# Reading a minibinder interface on an archaeal YprB protein

A phenylalanine, flanked by arginines on a helix, marks the site of interest on our target, an archaeal YprB ribonuclease H-like domain-containing protein. What should an 84-residue minibinder offer a surface that is both greasy and charged? All structures and binding outcomes here reflect computed interfaces, and none has been tested by experiment.

Target sequence: MIEHTFQILPSVGAKKEMVLWESGILDWDDFLSADSIGCVRPAAKEQADPIIMQAEELLKEGDAKGLSDVIPKKEHWRMYDRFRDDAAYLDIETDGLSRDALVTVVTVHRKDRTYTLTEGFDLGPETLSEALEGAKMLVTFNGSCFDIPVLKNSFPTVDLDIPQYDLRFASRKVGFRGGLKPLEIELGIHRDEDIEGVDGAMAVHLWHQWTRHSDEDALNILQEYNRADTVNLEYIAGVIYDRLVREHAGYRW

Starting binder: GVPQTFLIKPSEDQGEEVKEYFLEYTKDDPSVELLKLEGGTLTIDDPLPEPDFYDIMMDFVFYLVDEKDFDPQDLQLFGEEAEQ

Structure prediction before any mutation:
Amino acid sequence: MIEHTFQILPSVGAKKEMVLWESGILDWDDFLSADSIGCVRPAAKEQADPIIMQAEELLKEGDAKGLSDVIPKKEHWRMYDRFRDDAAYLDIETDGLSRDALVTVVTVHRKDRTYTLTEGFDLGPETLSEALEGAKMLVTFNGSCFDIPVLKNSFPTVDLDIPQYDLRFASRKVGFRGGLKPLEIELGIHRDEDIEGVDGAMAVHLWHQWTRHSDEDALNILQEYNRADTVNLEYIAGVIYDRLVREHAGYRW
Amino acid sequence: GVPQTFLIKPSEDQGEEVKEYFLEYTKDDPSVELLKLEGGTLTIDDPLPEPDFYDIMMDFVFYLVDEKDFDPQDLQLFGEEAEQ
């Protein structure tokens, strides 16, 4: 899906990209192989070819950060399949909705390990950086608007400048309009009985039961809730990616 | 209910455009009020303490992304508790 986007070119948005596809220019190699393209002026093609050649080299090298610098952020979902083995699925819990809210639990889910980091135990800039080490993509649900900005404020030394696939917005492109729970239900995802029915308000309540009353069961439930929310993002990311690809299948890829 | 104030923090150069869209989006809804635009950040008041005001403001974020082609990474949304 990466080499099919021409939005890496100046002044080429989704509509001009579609014109290129309809004219038989489906990917970067098609563009470079053509001596001329009817919908592209010769001077524009001369300026575009080096940009596309650079993008091809970034893709060949597996340079996710470099690709994210040339691909519009709204199109970063295209990178998911290429980099999913190096993705970090991330979800946080907080004690409120403010930018200054305390981050209480962070789960980072990787291919080979799931980290659940808790305030007062093992959550800190070093441990969060270790969990994110080598990540080439972040996969979140509403992380663009909340989780990532909150983490940047709470842990300013942690490198969170990582390409993001935000499933709240990507899922809307393929017709899912609810929050995470309705999306899980629609996709047939089930949870353990002990965390079933936990939501954001309950998560804040569970944290207070832990800090005010030393309720270890409440803390365990909060941690498992956050872990489940995060691990489920991997399956959801795959389903949403496949549907996004199918919505572009009419262009004969 | 405690009154809630919400912040939409677009990128600095987008604040006036988002303000214009917000005023148009809410012109027929007196329950949502723009308190100020300062440093590119919109401060929005919830004078009727509804339980899901964050989700209500997320509908405006979706409008910006879906209808006005904004990047969600430029649209931070936080709640703030009023000082007592």

The binder's second helix lays V61, F62 and V65 against that phenylalanine, target F169. Its fourth strand makes backbone hydrogen bonds with target C145, L97 and S98, and the connecting loop meets target K73 and K74. Each mutant is made from and compared with the incumbent, the best design so far.

## 1. What does F62L/L77A/F78L do?

Result: Predicted affinity falls sharply, and the starting design stays.

On the binder's helix, L62 keeps target F169 but loses R168 and R172. On its strand, A77 trades the backbone bond with target C145 for one with N142, while L78 reaches only target L97 and F146. The binder shifts, perhaps because the smaller side chains fill the site poorly.

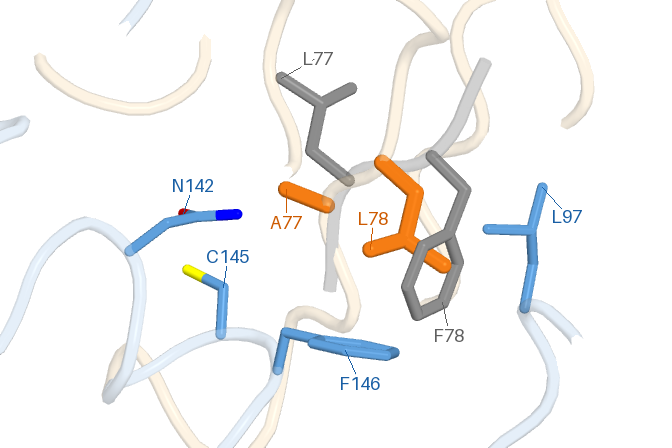
F78L and L77A near target L97, N142, C145 and F146, with the old binder laid onto the new pose (old side chains gray, new orange, target blue). Throughout, dashed lines are the polar contacts of just the one model drawn; some don't hold up in repeat predictions, and the text doesn't count them.

## 2. How does M58I/F62Q/L77I fare?

Result: This mutant is a much poorer predicted binder.

Binder I58 leaves target N142, Q62 hydrogen-bonds to the backbone of target F169, and I77 preserves the strand's backbone bond. The binder moves, and its D59 replaces D66 as partner to target R172 and R177. The new polar contacts apparently cannot repay the disturbed packing.

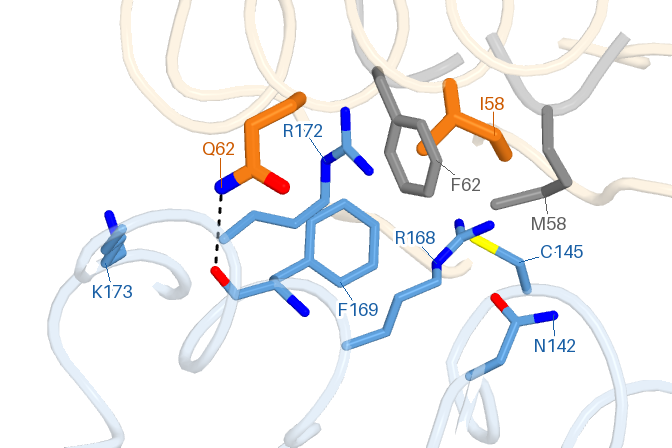
F62Q and M58I among target N142, R168, F169 and R172.

## 3. What follows from F62Y/Q73W/G79V?

Result: Computed binding goes down steeply.

In a shifted pose, binder Y62 hydrogen-bonds to target N142 and D166, and loop residue W73 lies against target R99, P149 and K152 instead of K73. Binder V79 lacks glycine's backbone bonds to target L97 and S98. Added bulk may displace the binder, though no single edit can be blamed.

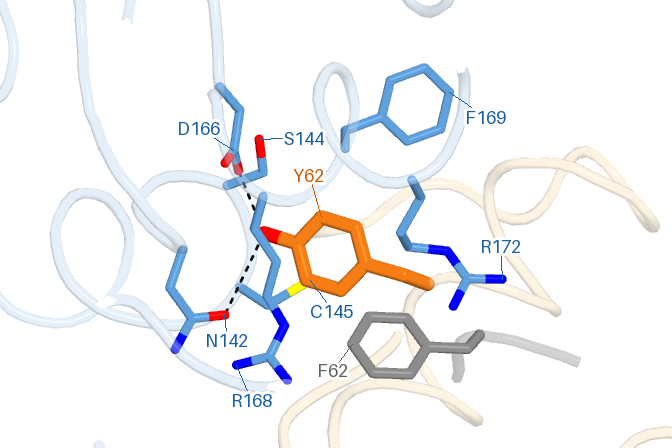
F62Y beside target N142, D166, R168 and F169.

## 4. What about F62Y/D66T/D74Q?

Result: The mutant is predicted to bind far more weakly.

It cannot be placed reliably on the target, so its contacts are unknown. Threonine lacks the charge that pairs binder D66 with target R172 and R177, and D74Q removes a loop acid that grazes target K73. Losing negative charge plausibly hurts on so basic a surface.

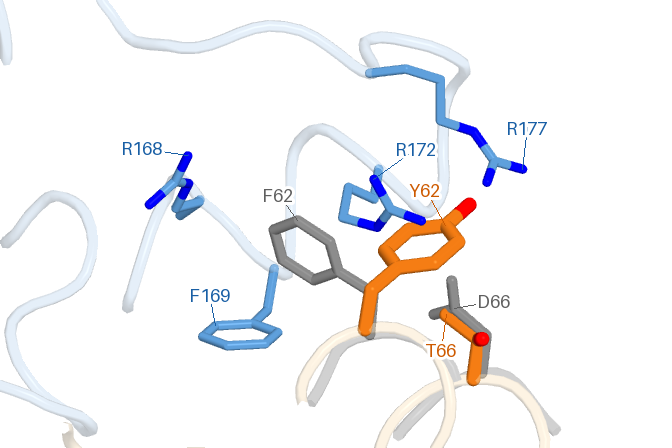
F62Y and D66T laid onto the incumbent's pose, near target R168, F169, R172 and R177.

## 5. What happens with I8V?

Result: The edit is expected to reduce affinity greatly.

Binder I8, in the first strand, has no lasting contact with the target, yet removing one methyl group leaves the docking uncertain. The contacts do not explain this; an effect on the binder's own fold is one possibility.

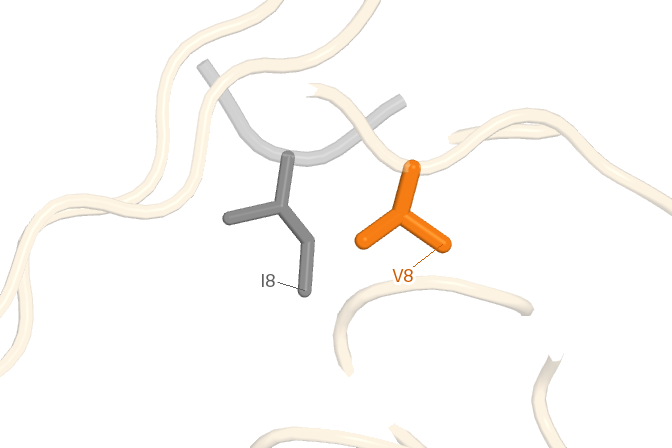
I8V, with no target residue close enough to draw.

## 6. Where does Y54N lead?

Result: Predicted affinity falls a long way.

Binder Y54, on the second helix, rests against target L97 and hydrogen-bonds to N142. Asparagine sustains neither contact, and binder D66 also loses target R177. Although asparagine can form hydrogen bonds, it probably lacks the reach and nonpolar surface needed here.

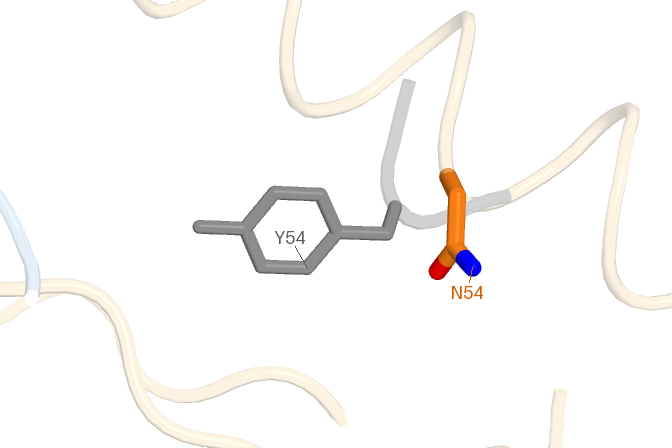
Y54N, with the old binder laid onto the new pose and no target residue within drawing range.

## 7. How does F78I compare?

Result: It makes a far poorer predicted binder.

The ring of binder F78 lies among target S98, R99, F146, P149 and V150; isoleucine retains only R99. The pose changes, and binder Y54 loses target L97 and N142. Hydrophobicity alone seems insufficient, as a short, branched side chain cannot span what the flat ring covers.

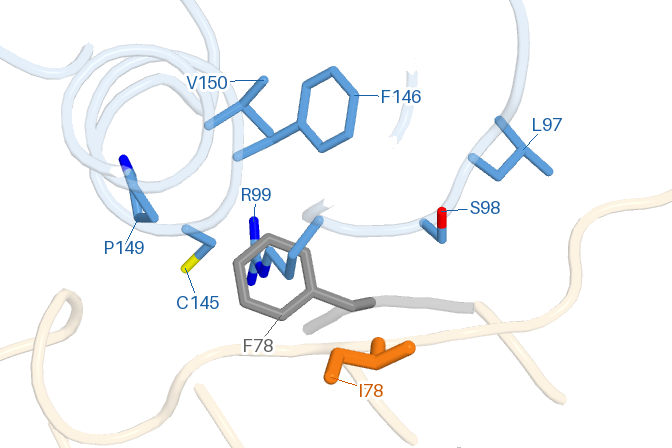
F78I amid target S98, R99, F146, P149 and V150.

## 8. What comes of D66T/Q73I/L75V?

Result: Computed binding goes down markedly.

D66T removes the binder's charge facing target R172 and R177, Q73I puts a hydrocarbon where glutamine meets target K73, and L75V shortens a strand residue that only brushes target C145. No dependable complex emerges, and the effects cannot be separated.

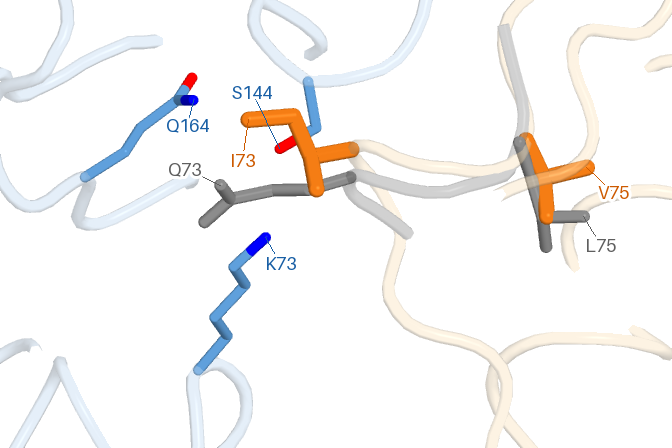
Q73I and L75V on the incumbent's pose, near target K73, S144 and Q164.

## 9. And D66Y/Q73H/G79S?

Result: These edits are expected to reduce affinity severely.

Binder position 66 again gives up its acid, histidine replaces the glutamine beside target K73, and serine adds a side chain where the binder's backbone meets target L97 and S98. Lost charge or crowding could be responsible, but the placement is too uncertain to tell.

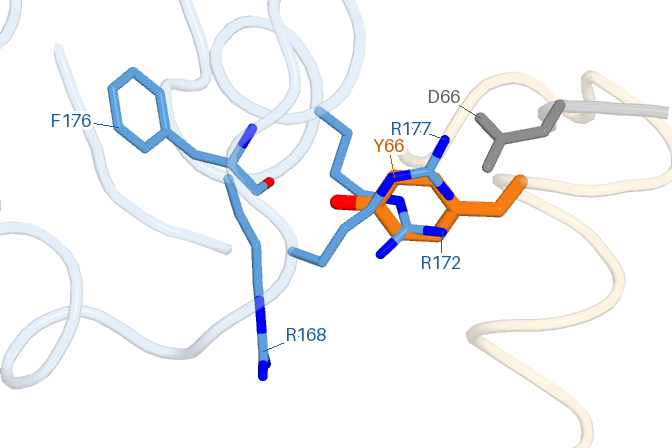
D66Y on the incumbent's pose, beside target R168, R172, F176 and R177.

## 10. What does F62Y do alone?

Result: The mutant is predicted to bind much more weakly.

Binder F62 fits against target R168, F169 and R172, and with one added hydroxyl no convincing pose remains. The longer ring system may be hard to accommodate there. This edit could suffice to explain mutants 3 and 4, without clearing their other edits.

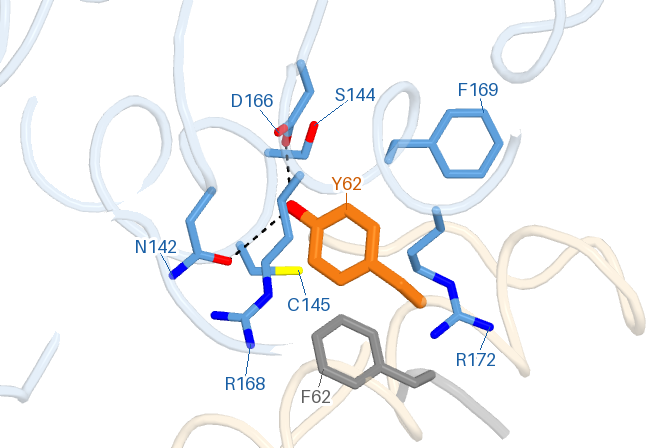
F62Y with target N142, D166, R168, F169 and R172.

## 11. How does M58Y/D69R/G79S turn out?

Result: Predicted affinity drops heavily.

A rigid ring replaces the binder's flexible methionine against target N142 and R168. D69R reverses the loop charge paired with target K74, and G79S again alters the strand's glycine. Crowding and repulsion are reasonable guesses, with no trustworthy pose to check them against.

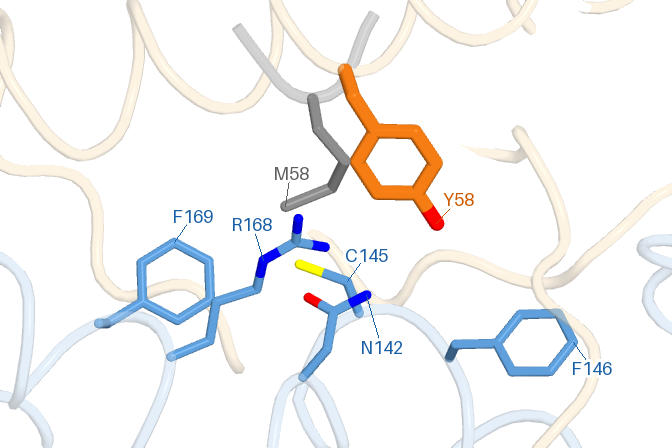
M58Y on the incumbent's pose, among target N142, C145, F146, R168 and F169.

## 12. What is the effect of F62V/D74W/F78W?

Result: This is a substantially poorer predicted binder.

Valine shortens the binder's reach toward target R168, F169 and R172, while tryptophans arrive near target K73 and in the F146 and P149 pocket. The binding mode is unresolved. Tryptophan may overfill that pocket, but it is not tested alone.

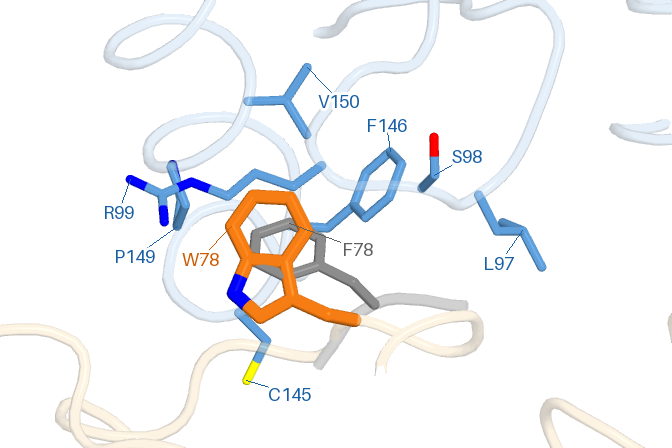
F78W on the incumbent's pose, near target R99, F146, P149 and V150.

## 13. Which way does Q73E move things?

Result: Computed binding goes down, though less drastically than in the earlier mutants.

Binder E73 keeps its contact with target K73, adds a salt bridge to it and touches target S144. Elsewhere, binder D66 loses target R177. These contacts do not clearly explain the decline, although exposed salt bridges often gain little over contact with water.

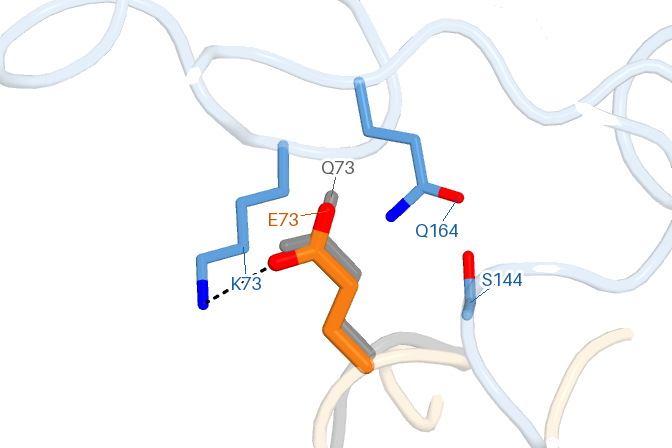
Q73E beside target K73, S144 and Q164.

## 14. What should we expect of Y54V?

Result: The edit is expected to reduce affinity by a wide margin.

Valine is nonpolar but short, cannot reproduce the side-chain hydrogen bond to target N142, and yields no well-defined complex. Together with Y54N, this suggests that the binder benefits from tyrosine's combination of a ring against target L97 and a polar tip.

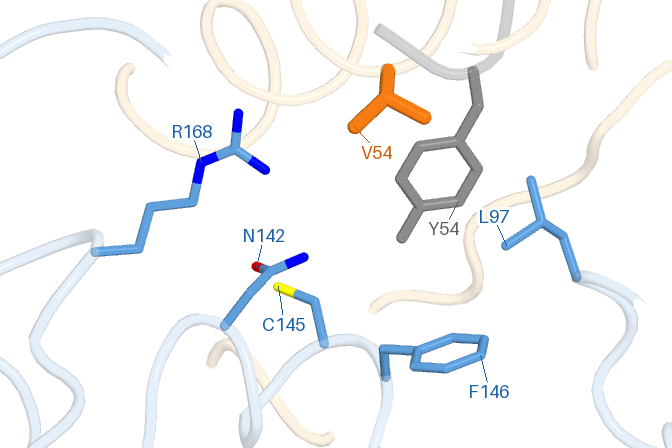
Y54V near target L97, N142 and F146.

## 15. What does L37A bring?

Result: Predicted affinity rises, and this mutant becomes the incumbent.

Binder position 37, in the second strand, makes no persistent target contact as either residue. Elsewhere, binder M58 gains target C145 and binder D74 forms a salt bridge with target K73, so the effect is presumably indirect, perhaps through repacking. Binder D66 loses target R177 here too, suggesting that bridge is dispensable.

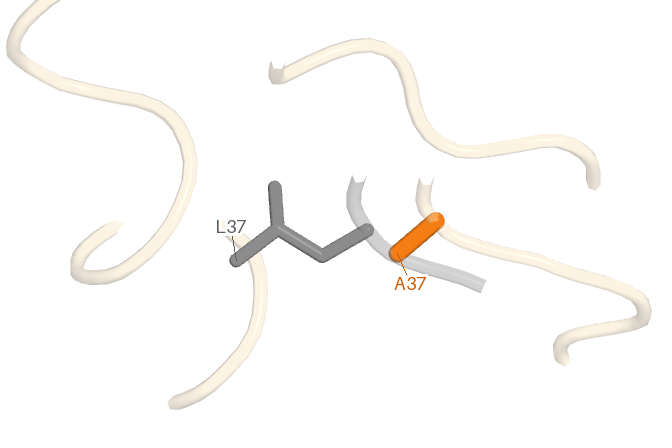
L37A, with no target residue near enough to show.

## 16. How does M58L/D71L/P72L perform?

Result: Computed binding goes far down from the L37A incumbent, which stays.

Binder M58 lies among target N142, C145, R168 and F169, while loop residues D71 and P72 meet target K73 and F169 respectively. With leucines there, no reliable arrangement is found. Branching at 58 may fit badly, or losing proline may loosen the loop.

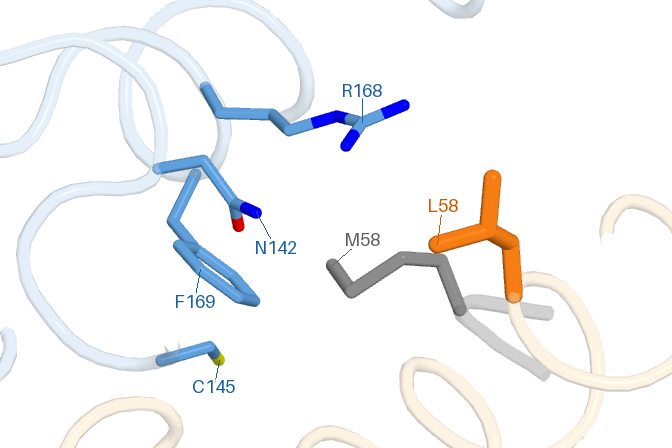
M58L on the incumbent's pose, among target N142, C145, R168 and F169.

## 17. What do we get from D66T/P72F/G79L?

Result: The mutant is predicted to bind far more weakly and is set aside.

The binder loses the acid paired with target R172 and gains bulk both beside target F169 and at its backbone bonds to target L97 and S98. Any of these could spoil the fit; the new contacts cannot be assigned with confidence.

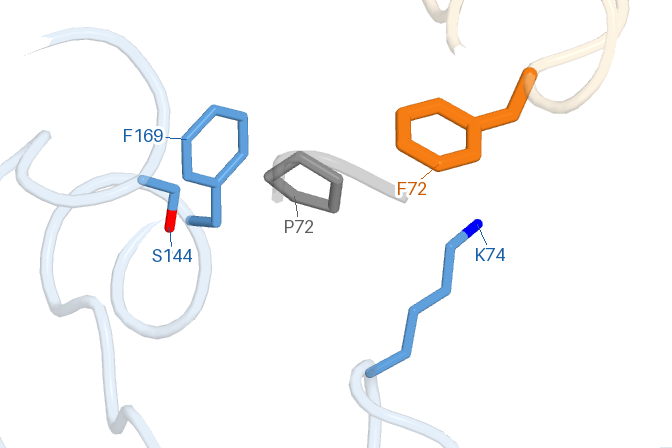
P72F on the incumbent's pose, near target K74, S144 and F169.

## 18. Where does D46N/F62D/L77V take us?

Result: It is a better predicted binder, and all three edits join L37A.

Binder D62 gives up the ring's contact with target F169 but forms salt bridges with R168 and R172. Binder V77 keeps the backbone bond to target C145, and loop position 46 still has no stable target contact. Binder Q73 gains target S144, while binder D55 loses a bridge to target R168. Charge pairing at 62 is an attractive explanation, though no mutant isolates it.

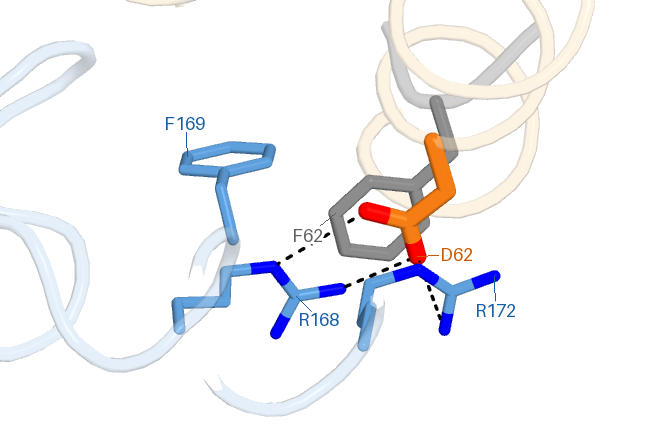
F62D facing target R168, F169 and R172.

## What does this target want?

The best design overall is L37A/D46N/F62D/L77V. It has a confidently modelled interface and is a far better predicted binder than the start.

Final sequence: GVPQTFLIKPSEDQGEEVKEYFLEYTKDDPSVELLKAEGGTLTIDNPLPEPDFYDIMMDFVDYLVDEKDFDPQDLQVFGEEAEQ

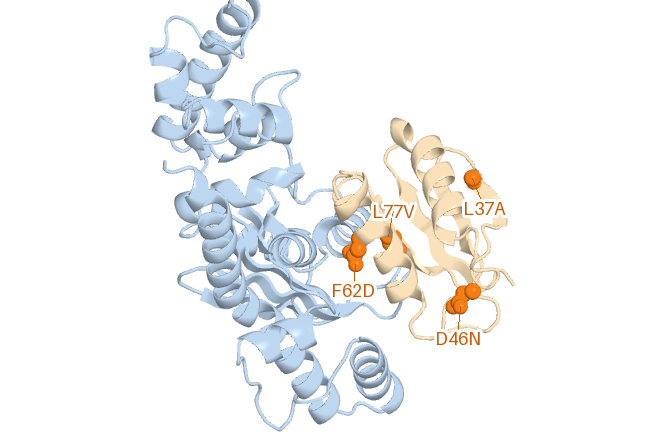
The final complex, with the target pale blue, the binder pale orange and side chains that differ from the start as orange spheres.

On the binder's helix, the predictions favor tyrosine at 54 against target L97 and N142. The best design also keeps flexible M58, along with V61, V65 and the loop's P72, as a nonpolar cover for target F169. On the strand, they favor phenylalanine at 78 against target F146 and P149, flanked by backbone hydrogen bonds from binder 77 and G79. Support for M58, P72 and G79 comes only from combined edits, and V61 and V65 are never varied.

Around this core, the predictions favor acids facing the target's basic residues: binder D62 with R168 and R172, D66 with R172, D69 with K74, and D74 with K73. They argue against shortening binder Y54, swapping F78 for isoleucine, placing tyrosine at 62 and, less directly, removing the acid at 66. An extra salt bridge is no guarantee, as Q73E shows, and edits without target contacts, such as I8V and L37A, can move predicted affinity in either direction.